Substitutions in a nanobody against DNA polymerase III subunit epsilon

The target is bacterial DNA polymerase III subunit epsilon, or possibly one domain of it: MNSEILKEIITTPMPYGKYKGTMIADLPSYYLEWFSTQGFPKGKLGMLLATTFEIKTNGLQEIIDKLKEYVSQES

The starting nanobody, numbered sequentially along its chain, is: QVQLVESGGGSVQAGGSLRLSCAASGSISSISWFGWFRQAPGKEREGVAALFRQFLLPYYANSVKGRFTVSLDNAKNTVYLQMNSLKPEDTALYYCAAKDNFLSRWSSAESYEYWGQGTQVTVSA

In silico complex, binder last:
Amino acid sequence: MNSEILKEIITTPMPYGKYKGTMIADLPSYYLEWFSTQGFPKGKLGMLLATTFEIKTNGLQEIIDKLKEYVSQES
Amino acid sequence: QVQLVESGGGSVQAGGSLRLSCAASGSISSISWFGWFRQAPGKEREGVAALFRQFLLPYYANSVKGRFTVSLDNAKNTVYLQMNSLKPEDTALYYCAAKDNFLSRWSSAESYEYWGQGTQVTVSA
Repeated sequence: MNSEILKEIITTPMPYGKYKGTMIADLPSYYLEWFSTQGFPKGKLGMLLATTFEIKTNGLQEIIDKLKEYVSQES
Repeated sequence: QVQLVESGGGSVQAGGSLRLSCAASGSISSISWFGWFRQAPGKEREGVAALFRQFLLPYYANSVKGRFTVSLDNAKNTVYLQMNSLKPEDTALYYCAAKDNFLSRWSSAESYEYWGQGTQVTVSA
């Protein structure tokens, strides 16, 4: 797994729904779980949502937090 | 296709220090995590420390926090475990491990794809 998908989840807003405009990495776990039970959308959005769900369910939130920190320092 | 070789184990009195080394070779560019595990006689293998390679983020079992330090030397492709203030309960066979997939928990031994042969650490009272 490379860092490109990690950057995408912190810079891609949710395009619709209750959390439209919220970065995918910031979506609450219960919302991601809903998608996991109904099926993630096809394509890029579904991949980003599924990756975020796995990160949060495996206790890896600190990696997201560090990436946000590094990206803000680089810009 | 990744090979891991541990070294640095041995015997030491309680309160002493040891540094374990794990030289990585082969197709290591895809590795996301390096981990250190240990197994004492009659116990299950447990995660001791791990390093998320991209950001050099260290993770530790509560039993070793403040005493052990994991690090990586990128020039030598070598992962270290500096073990200070050793206690008899640290006695175990220590394994280096690595995995490509970053999505599983750092301490889940079953998620690690590559393993070294292990190096014995013995701490006497």

All structures here are computed models, and the binding outcomes are predictions drawn from them, not measurements.

What effect should we expect from Y59T/F102K/S104H, which changes CDR2 and CDR3 of a starting binder that has no reliable placement on the target?

Prediction: Diminished binding. The mutant cannot be placed either, so contacts offer no explanation. The starting sequence remains our template, the design on which the next mutant is built.

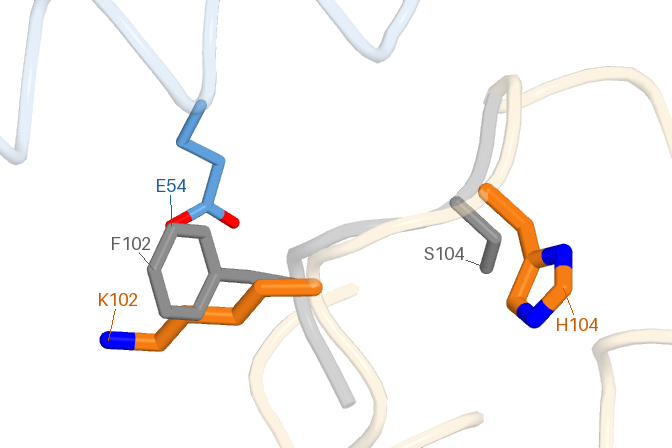
F102K/S104H near target E54, with the old binder laid onto the new pose; old side chains are gray, new ones orange and target residues blue. These views use one predicted model apiece and draw its polar contacts as dashes; the description keeps to bonds found in a majority of the models.

What is the verdict on F102W/R105K, two CDR3 substitutions made with no dependable contacts to go on?

Prediction: Favourable, with improved binding, and this becomes the template. The binder now has a defined pose, in which its W102 hydrogen-bonds to target N2 and rests against N2, L6, T51 and I55. Binder K105 only grazes target N58. The broad indole ring probably suits this largely nonpolar patch, although the two substitutions are not tested apart.

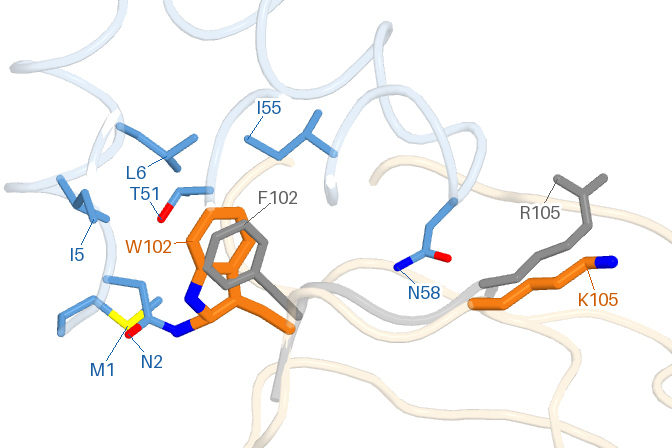
F102W/R105K with target M1, N2, I5, L6, T51, I55 and N58.

Could F55L/Y59N/K105Q boost affinity? Binder F55 lies against target I63, K66, L67 and Y70, while Y59 hydrogen-bonds to target E62 and K105 brushes target N58.

Prediction: No, binding likely falls sharply. No reliable pose remains, perhaps because two contacting rings give way to smaller side chains.

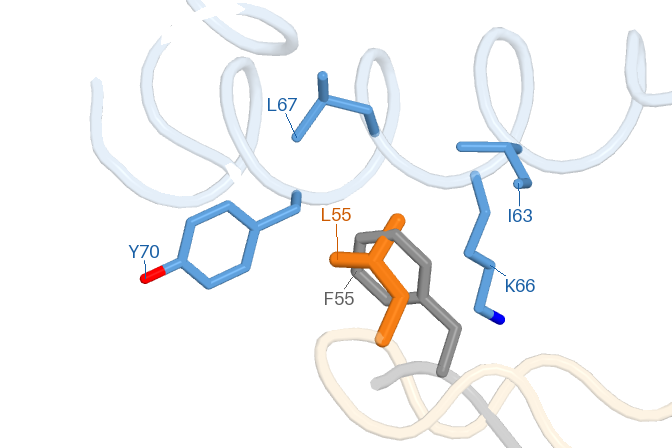
F55L with target I63, K66, L67 and Y70.

How should R53L/Q54A/W102F affect binding? Binder R53 has no steady partner, Q54 touches target M1, and W102 covers target N2, L6, T51 and I55.

Prediction: Greatly diminished binding, with an uncertain placement. Phenylalanine is smaller than tryptophan and lacks its hydrogen-bonding NH, which may matter, as may the shorter side chain at binder position 54.

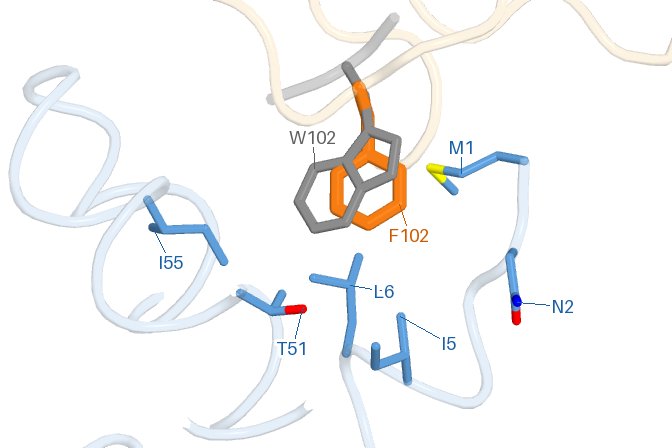
W102F with target M1, N2, I5, L6, T51 and I55.

Binder F52 rests on target I63, and S104 skims target N58 and L60. How would you judge F52I/S104Y?

Prediction: Unfavourable, with much weaker binding and no settled pose. Branched isoleucine may fit poorly where a flat ring lay, or tyrosine may be too bulky for the serine's place.

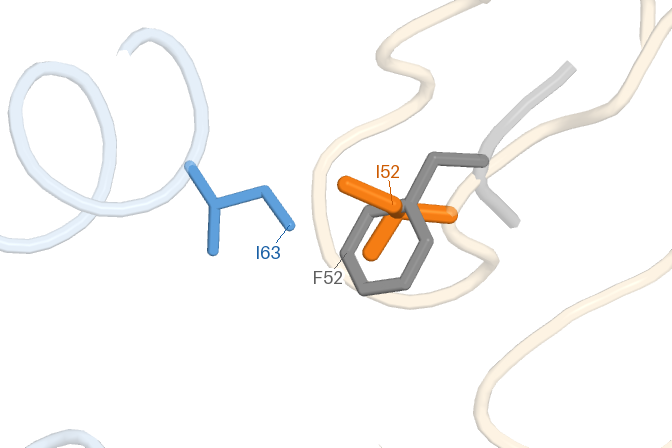
F52I beside target I63.

Could Q54P/L56S/L57F strengthen binding? In the binder's CDR2, Q54 meets target M1, L56 has no lasting contact, and L57 lies against target E62, I63 and K66.

Prediction: Yes, binding likely improves greatly, and this is the new template. The pose shifts. Binder F57 lies along target K66, L67 and Y70, P54 stays on target M1, and S56 remains free. Binder F55 gains target S3 and L6, and F52 gains target M1. In exchange, binder W33, F55 and W102 give up packing against target L60, K66 and N2, respectively. Plausibly, proline stiffens the loop while the added ring lets CDR2 spread across two helices, but no single substitution can take the credit.

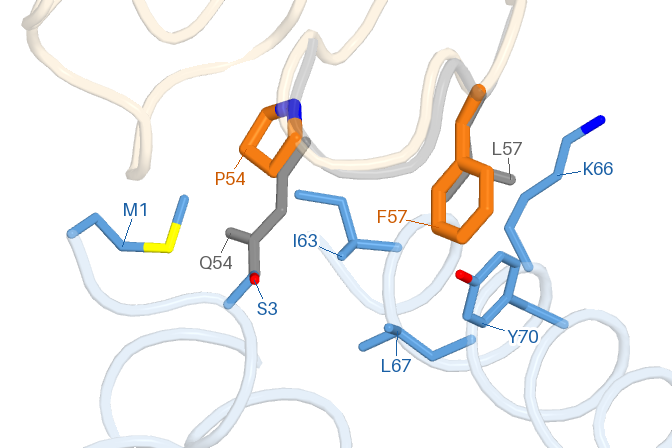
L57F/Q54P with target M1, S3, I63, K66, L67 and Y70, the old binder laid onto the new pose.

What do you expect from F55V/F57L/P58N? Binder F55 now spans target S3, L6, K7, L67 and Y70, F57 covers target K66, L67 and Y70, and P58 just reaches target K66.

Prediction: Much weaker binding, and no trustworthy pose. Smaller aliphatic side chains probably cannot cover the surface that the two rings share.

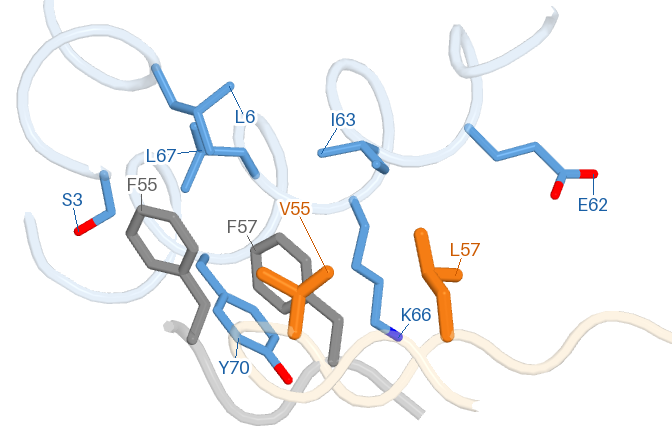
F55V/F57L with target S3, L6, E62, I63, K66, L67 and Y70.

What is the verdict on S32T/R53T/D100K? Binder S32, in CDR1, grazes target M1, while neither R53 in CDR2 nor D100 in CDR3 holds a steady contact.

Prediction: Favourable, with improved binding, so all three substitutions join the template. None of the new residues touches the target consistently, and the contacts do not explain the gain. An effect on loop shape or overall charge is possible.

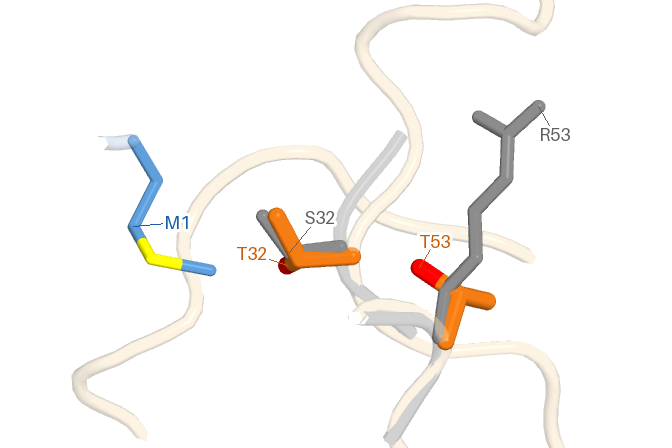
S32T/R53T near target M1.

Might F52A/F57L/W106F raise affinity? Binder F52 sits against target M1, L6 and I63, and F57 against target K66, L67 and Y70, while W106 brushes target E62.

Prediction: No, binding likely drops steeply, and the placement becomes unreliable. Alanine may leave a hollow among three hydrophobic target residues, compounding the loss of the binder's ring at 57.

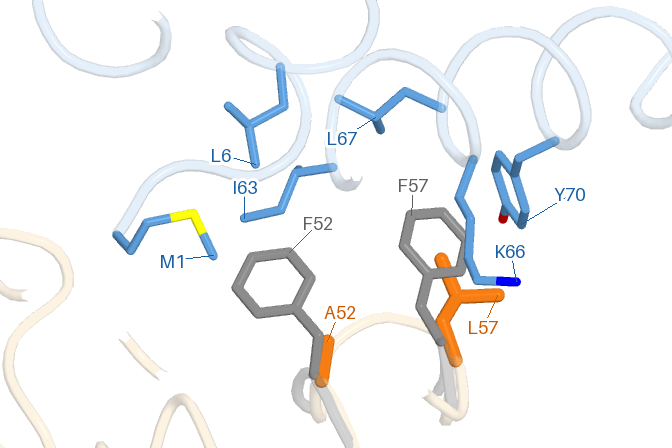
F57L/F52A with target M1, L6, I63, K66, L67 and Y70, the mutant laid onto the template's pose.

What should W33Y/F52Y/L103Y do to binding? Binder W33 touches target I63, F52 touches target M1, L6 and I63, and L103 nestles against target E54, I55 and L60.

Prediction: Greatly diminished binding, without a dependable pose. Aromatic character alone seems insufficient. The tyrosines may push hydroxyl groups into nonpolar surroundings, and the one replacing leucine may crowd its site.

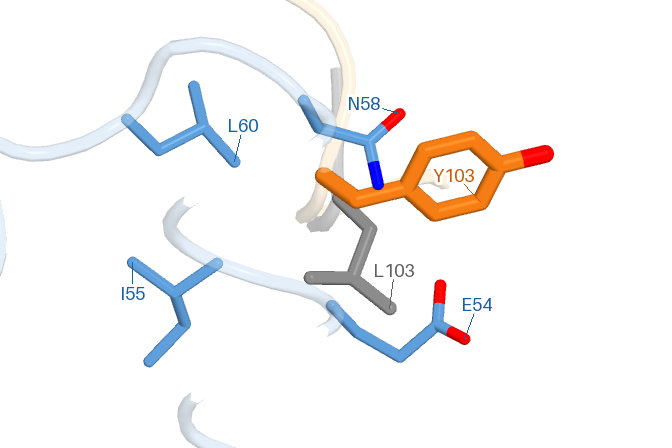
L103Y with target E54, I55, N58 and L60, the mutant laid onto the template's pose.

How does F57L/W102F/K105R fare? Binder F57 covers target K66, L67 and Y70, W102 covers target M1, L6 and I55, and K105 now hydrogen-bonds to the backbone of target G59.

Prediction: Unfavourably, with far weaker binding and no clear placement. Each substitution restores a starting residue and looks conservative, but together they probably loosen the packing of both CDR2 and CDR3.

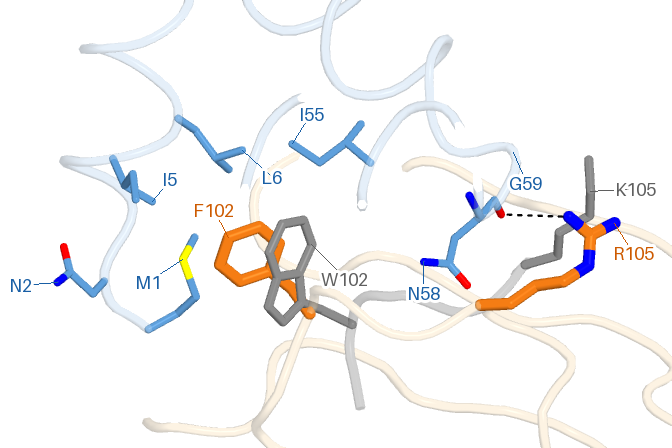
W102F/K105R with target M1, N2, I5, L6, I55, N58 and G59.

Could P54A/F57L/E110S tighten the complex? Binder P54 leans on target M1 and F57 on target K66, L67 and Y70, whereas E110 has no regular partner.

Prediction: No, binding is likely much reduced. The pose is again uncertain, perhaps because CDR2 loses both the proline's rigidity and a contacting ring.

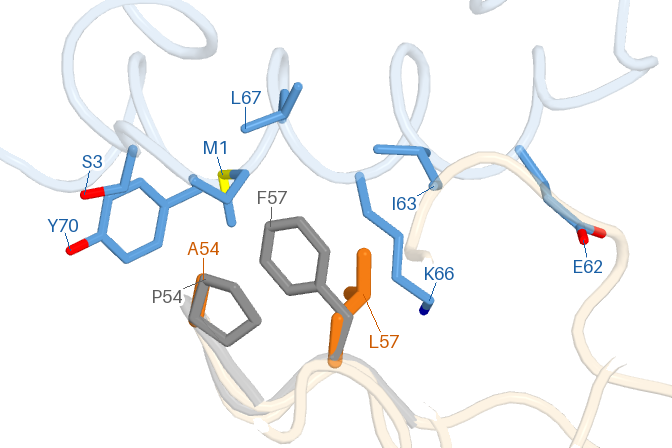
F57L/P54A with target M1, S3, E62, I63, K66, L67 and Y70, the mutant laid onto the template's pose.

What is the expected effect of W102F/W106P/S107T? Binder W102 contacts target M1, L6 and I55, W106 skims target E62, and S107 makes no stable contact.

Prediction: Greatly diminished binding, although a pose survives. Binder F102 keeps the tryptophan's partners, P106 grazes target L60, and the P58 backbone gains a hydrogen bond to target K66. However, binder Y59 and K105 lose their hydrogen bonds to the target backbone, and L103 leaves target L60. Proline may reshape CDR3, and the smaller ring may fill its site less well.

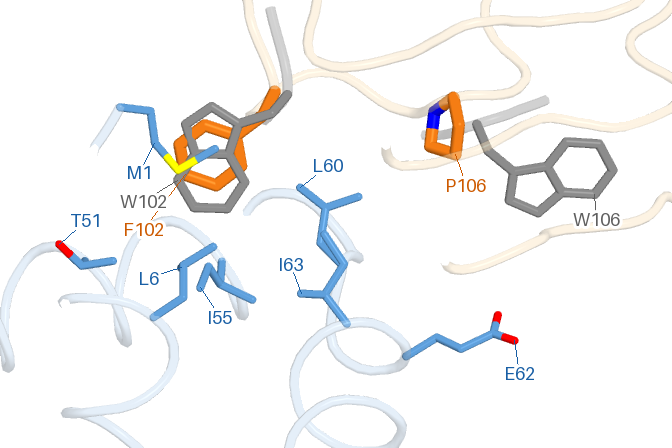
W102F/W106P with target M1, L6, T51, I55, L60, E62 and I63.

What is your verdict on S108R/E113D, at two CDR3 positions that do not steadily engage the target?

Prediction: Neutral, with binding about unchanged, and the template is kept. The new side chains also lack steady contacts, which probably explains why the added charge matters so little.

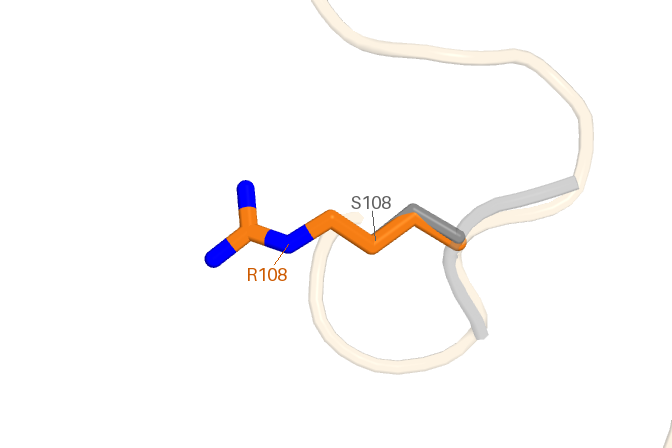
S108R, with no target residue near enough to draw.

Can P54L/W102F/W106F improve binding? Binder P54 meets target M1, W102 meets target M1, L6 and I55, and W106 lightly touches target E62.

Prediction: No, binding likely weakens greatly, and the binder cannot be placed with confidence. A more flexible CDR2 and smaller rings in CDR3 could both contribute.

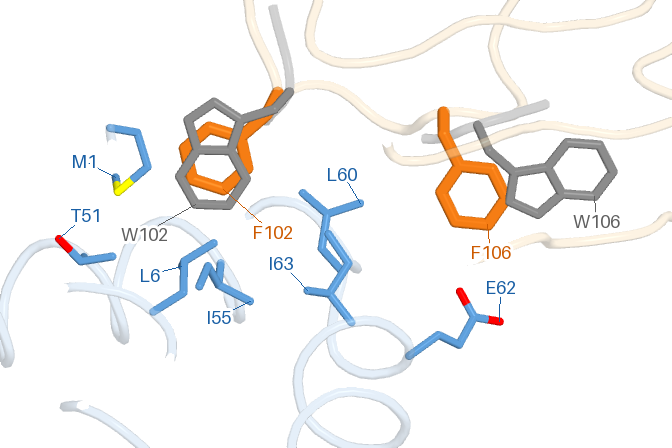
W102F/W106F with target M1, L6, T51, I55, L60, E62 and I63.

What would you expect of P54L/F57D/P58Y? Binder P54 rests on target M1, F57 lies along target K66, L67 and Y70, and P58 brushes target K66.

Prediction: Far weaker binding, with no settled pose. Aspartate might seem a good partner for target K66, but it probably cannot replace a ring against L67 and Y70. Removing two prolines may also slacken the loop.

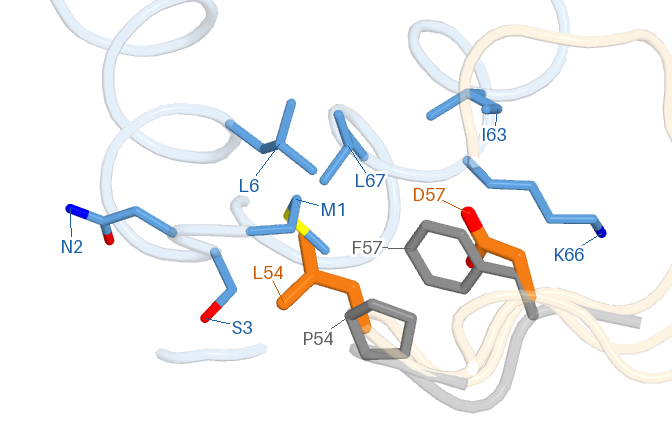
F57D/P54L with target M1, N2, S3, L6, I63, K66 and L67, the mutant laid onto the template's pose.

How should we judge Y59F/W102F/K105Y? Binder Y59 and K105 hydrogen-bond to the backbone of target E62 and G59, respectively, and W102 sits against target M1, L6 and I55.

Prediction: Unfavourable, with much weaker binding. Binder F59 retains the packing against target E62 and K66, but Y105 only skims target N58, G59 and L60, and both hydrogen bonds are gone. Binder F102 misses target L6, and L103 loses target I55 and L60. Lost polar anchors and thinner packing probably share the blame.

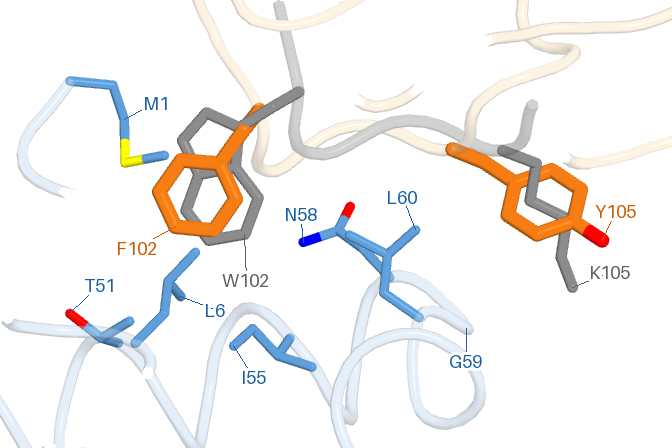
W102F/K105Y with target M1, L6, T51, I55, N58, G59 and L60.

Could P54L/F57L/K105R boost affinity? Binder P54 touches target M1, F57 covers target K66, L67 and Y70, and K105 bonds to the backbone of target G59.

Prediction: No, binding likely falls a long way. In a shifted pose, binder L57 moves to target E62 and I63, L54 grazes target M1 and L6, and R105 lies against target N58 while hydrogen-bonding to the backbone of target T57. Binder W33 trades target I63 for L60, F55 trades target S3 for K66, and F52 loses target L6. This partly resembles the arrangement before Q54P/L56S/L57F, suggesting that the proline and phenylalanine help hold the template's pose.

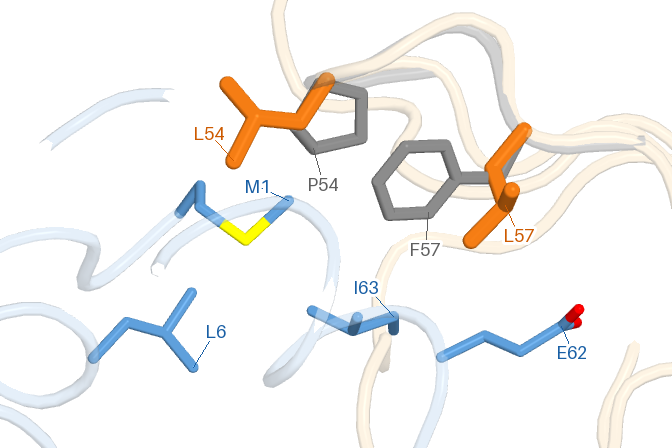
F57L/P54L with target M1, L6, E62 and I63, the old binder laid onto the new pose.

The best design overall carries S32T/R53T/Q54P/L56S/L57F/D100K/F102W/R105K. It has a confidently modelled interface and is predicted to bind far better than the starting nanobody. Its sequence is: QVQLVESGGGSVQAGGSLRLSCAASGSISSITWFGWFRQAPGKEREGVAALFTPFSFPYYANSVKGRFTVSLDNAKNTVYLQMNSLKPEDTALYYCAAKKNWLSKWSSAESYEYWGQGTQVTVSA

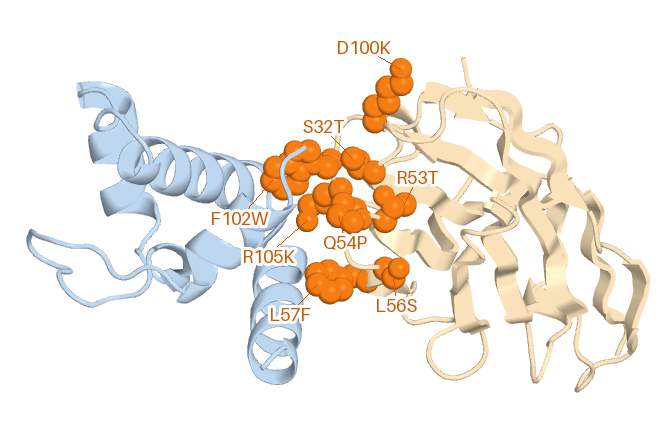
The whole final complex, with the target pale blue, the binder pale orange and side chains that differ from the start as orange spheres.

What, then, does this target want from a binder? The predictions favour broad hydrophobic coverage of its mostly helical site. In CDR2, that means F52 against target M1, L6 and I63, F55 bridging target S3, L6 and K7 to L67 and Y70, and F57 along target K66, L67 and Y70, with a rigid P54 beside target M1. In CDR1, W33 adds a ring against target I63. In CDR3, they favour a large W102 over target M1, L6 and I55, and an aliphatic L103 against target E54, I55 and L60. Binder Y59 and K105 supply hydrogen-bond donors for the backbone of target E62 and G59.

The predictions argue against shrinking the contacting rings, putting polar groups in the hydrophobic patches, or removing those donors. Once they are in the template, every mutant that replaces binder F57 or W102 is predicted to bind far worse, even with a seemingly mild leucine or phenylalanine. Because the substitutions always come in groups, the evidence supports keeping these side chains as a set more firmly than it supports any one alone.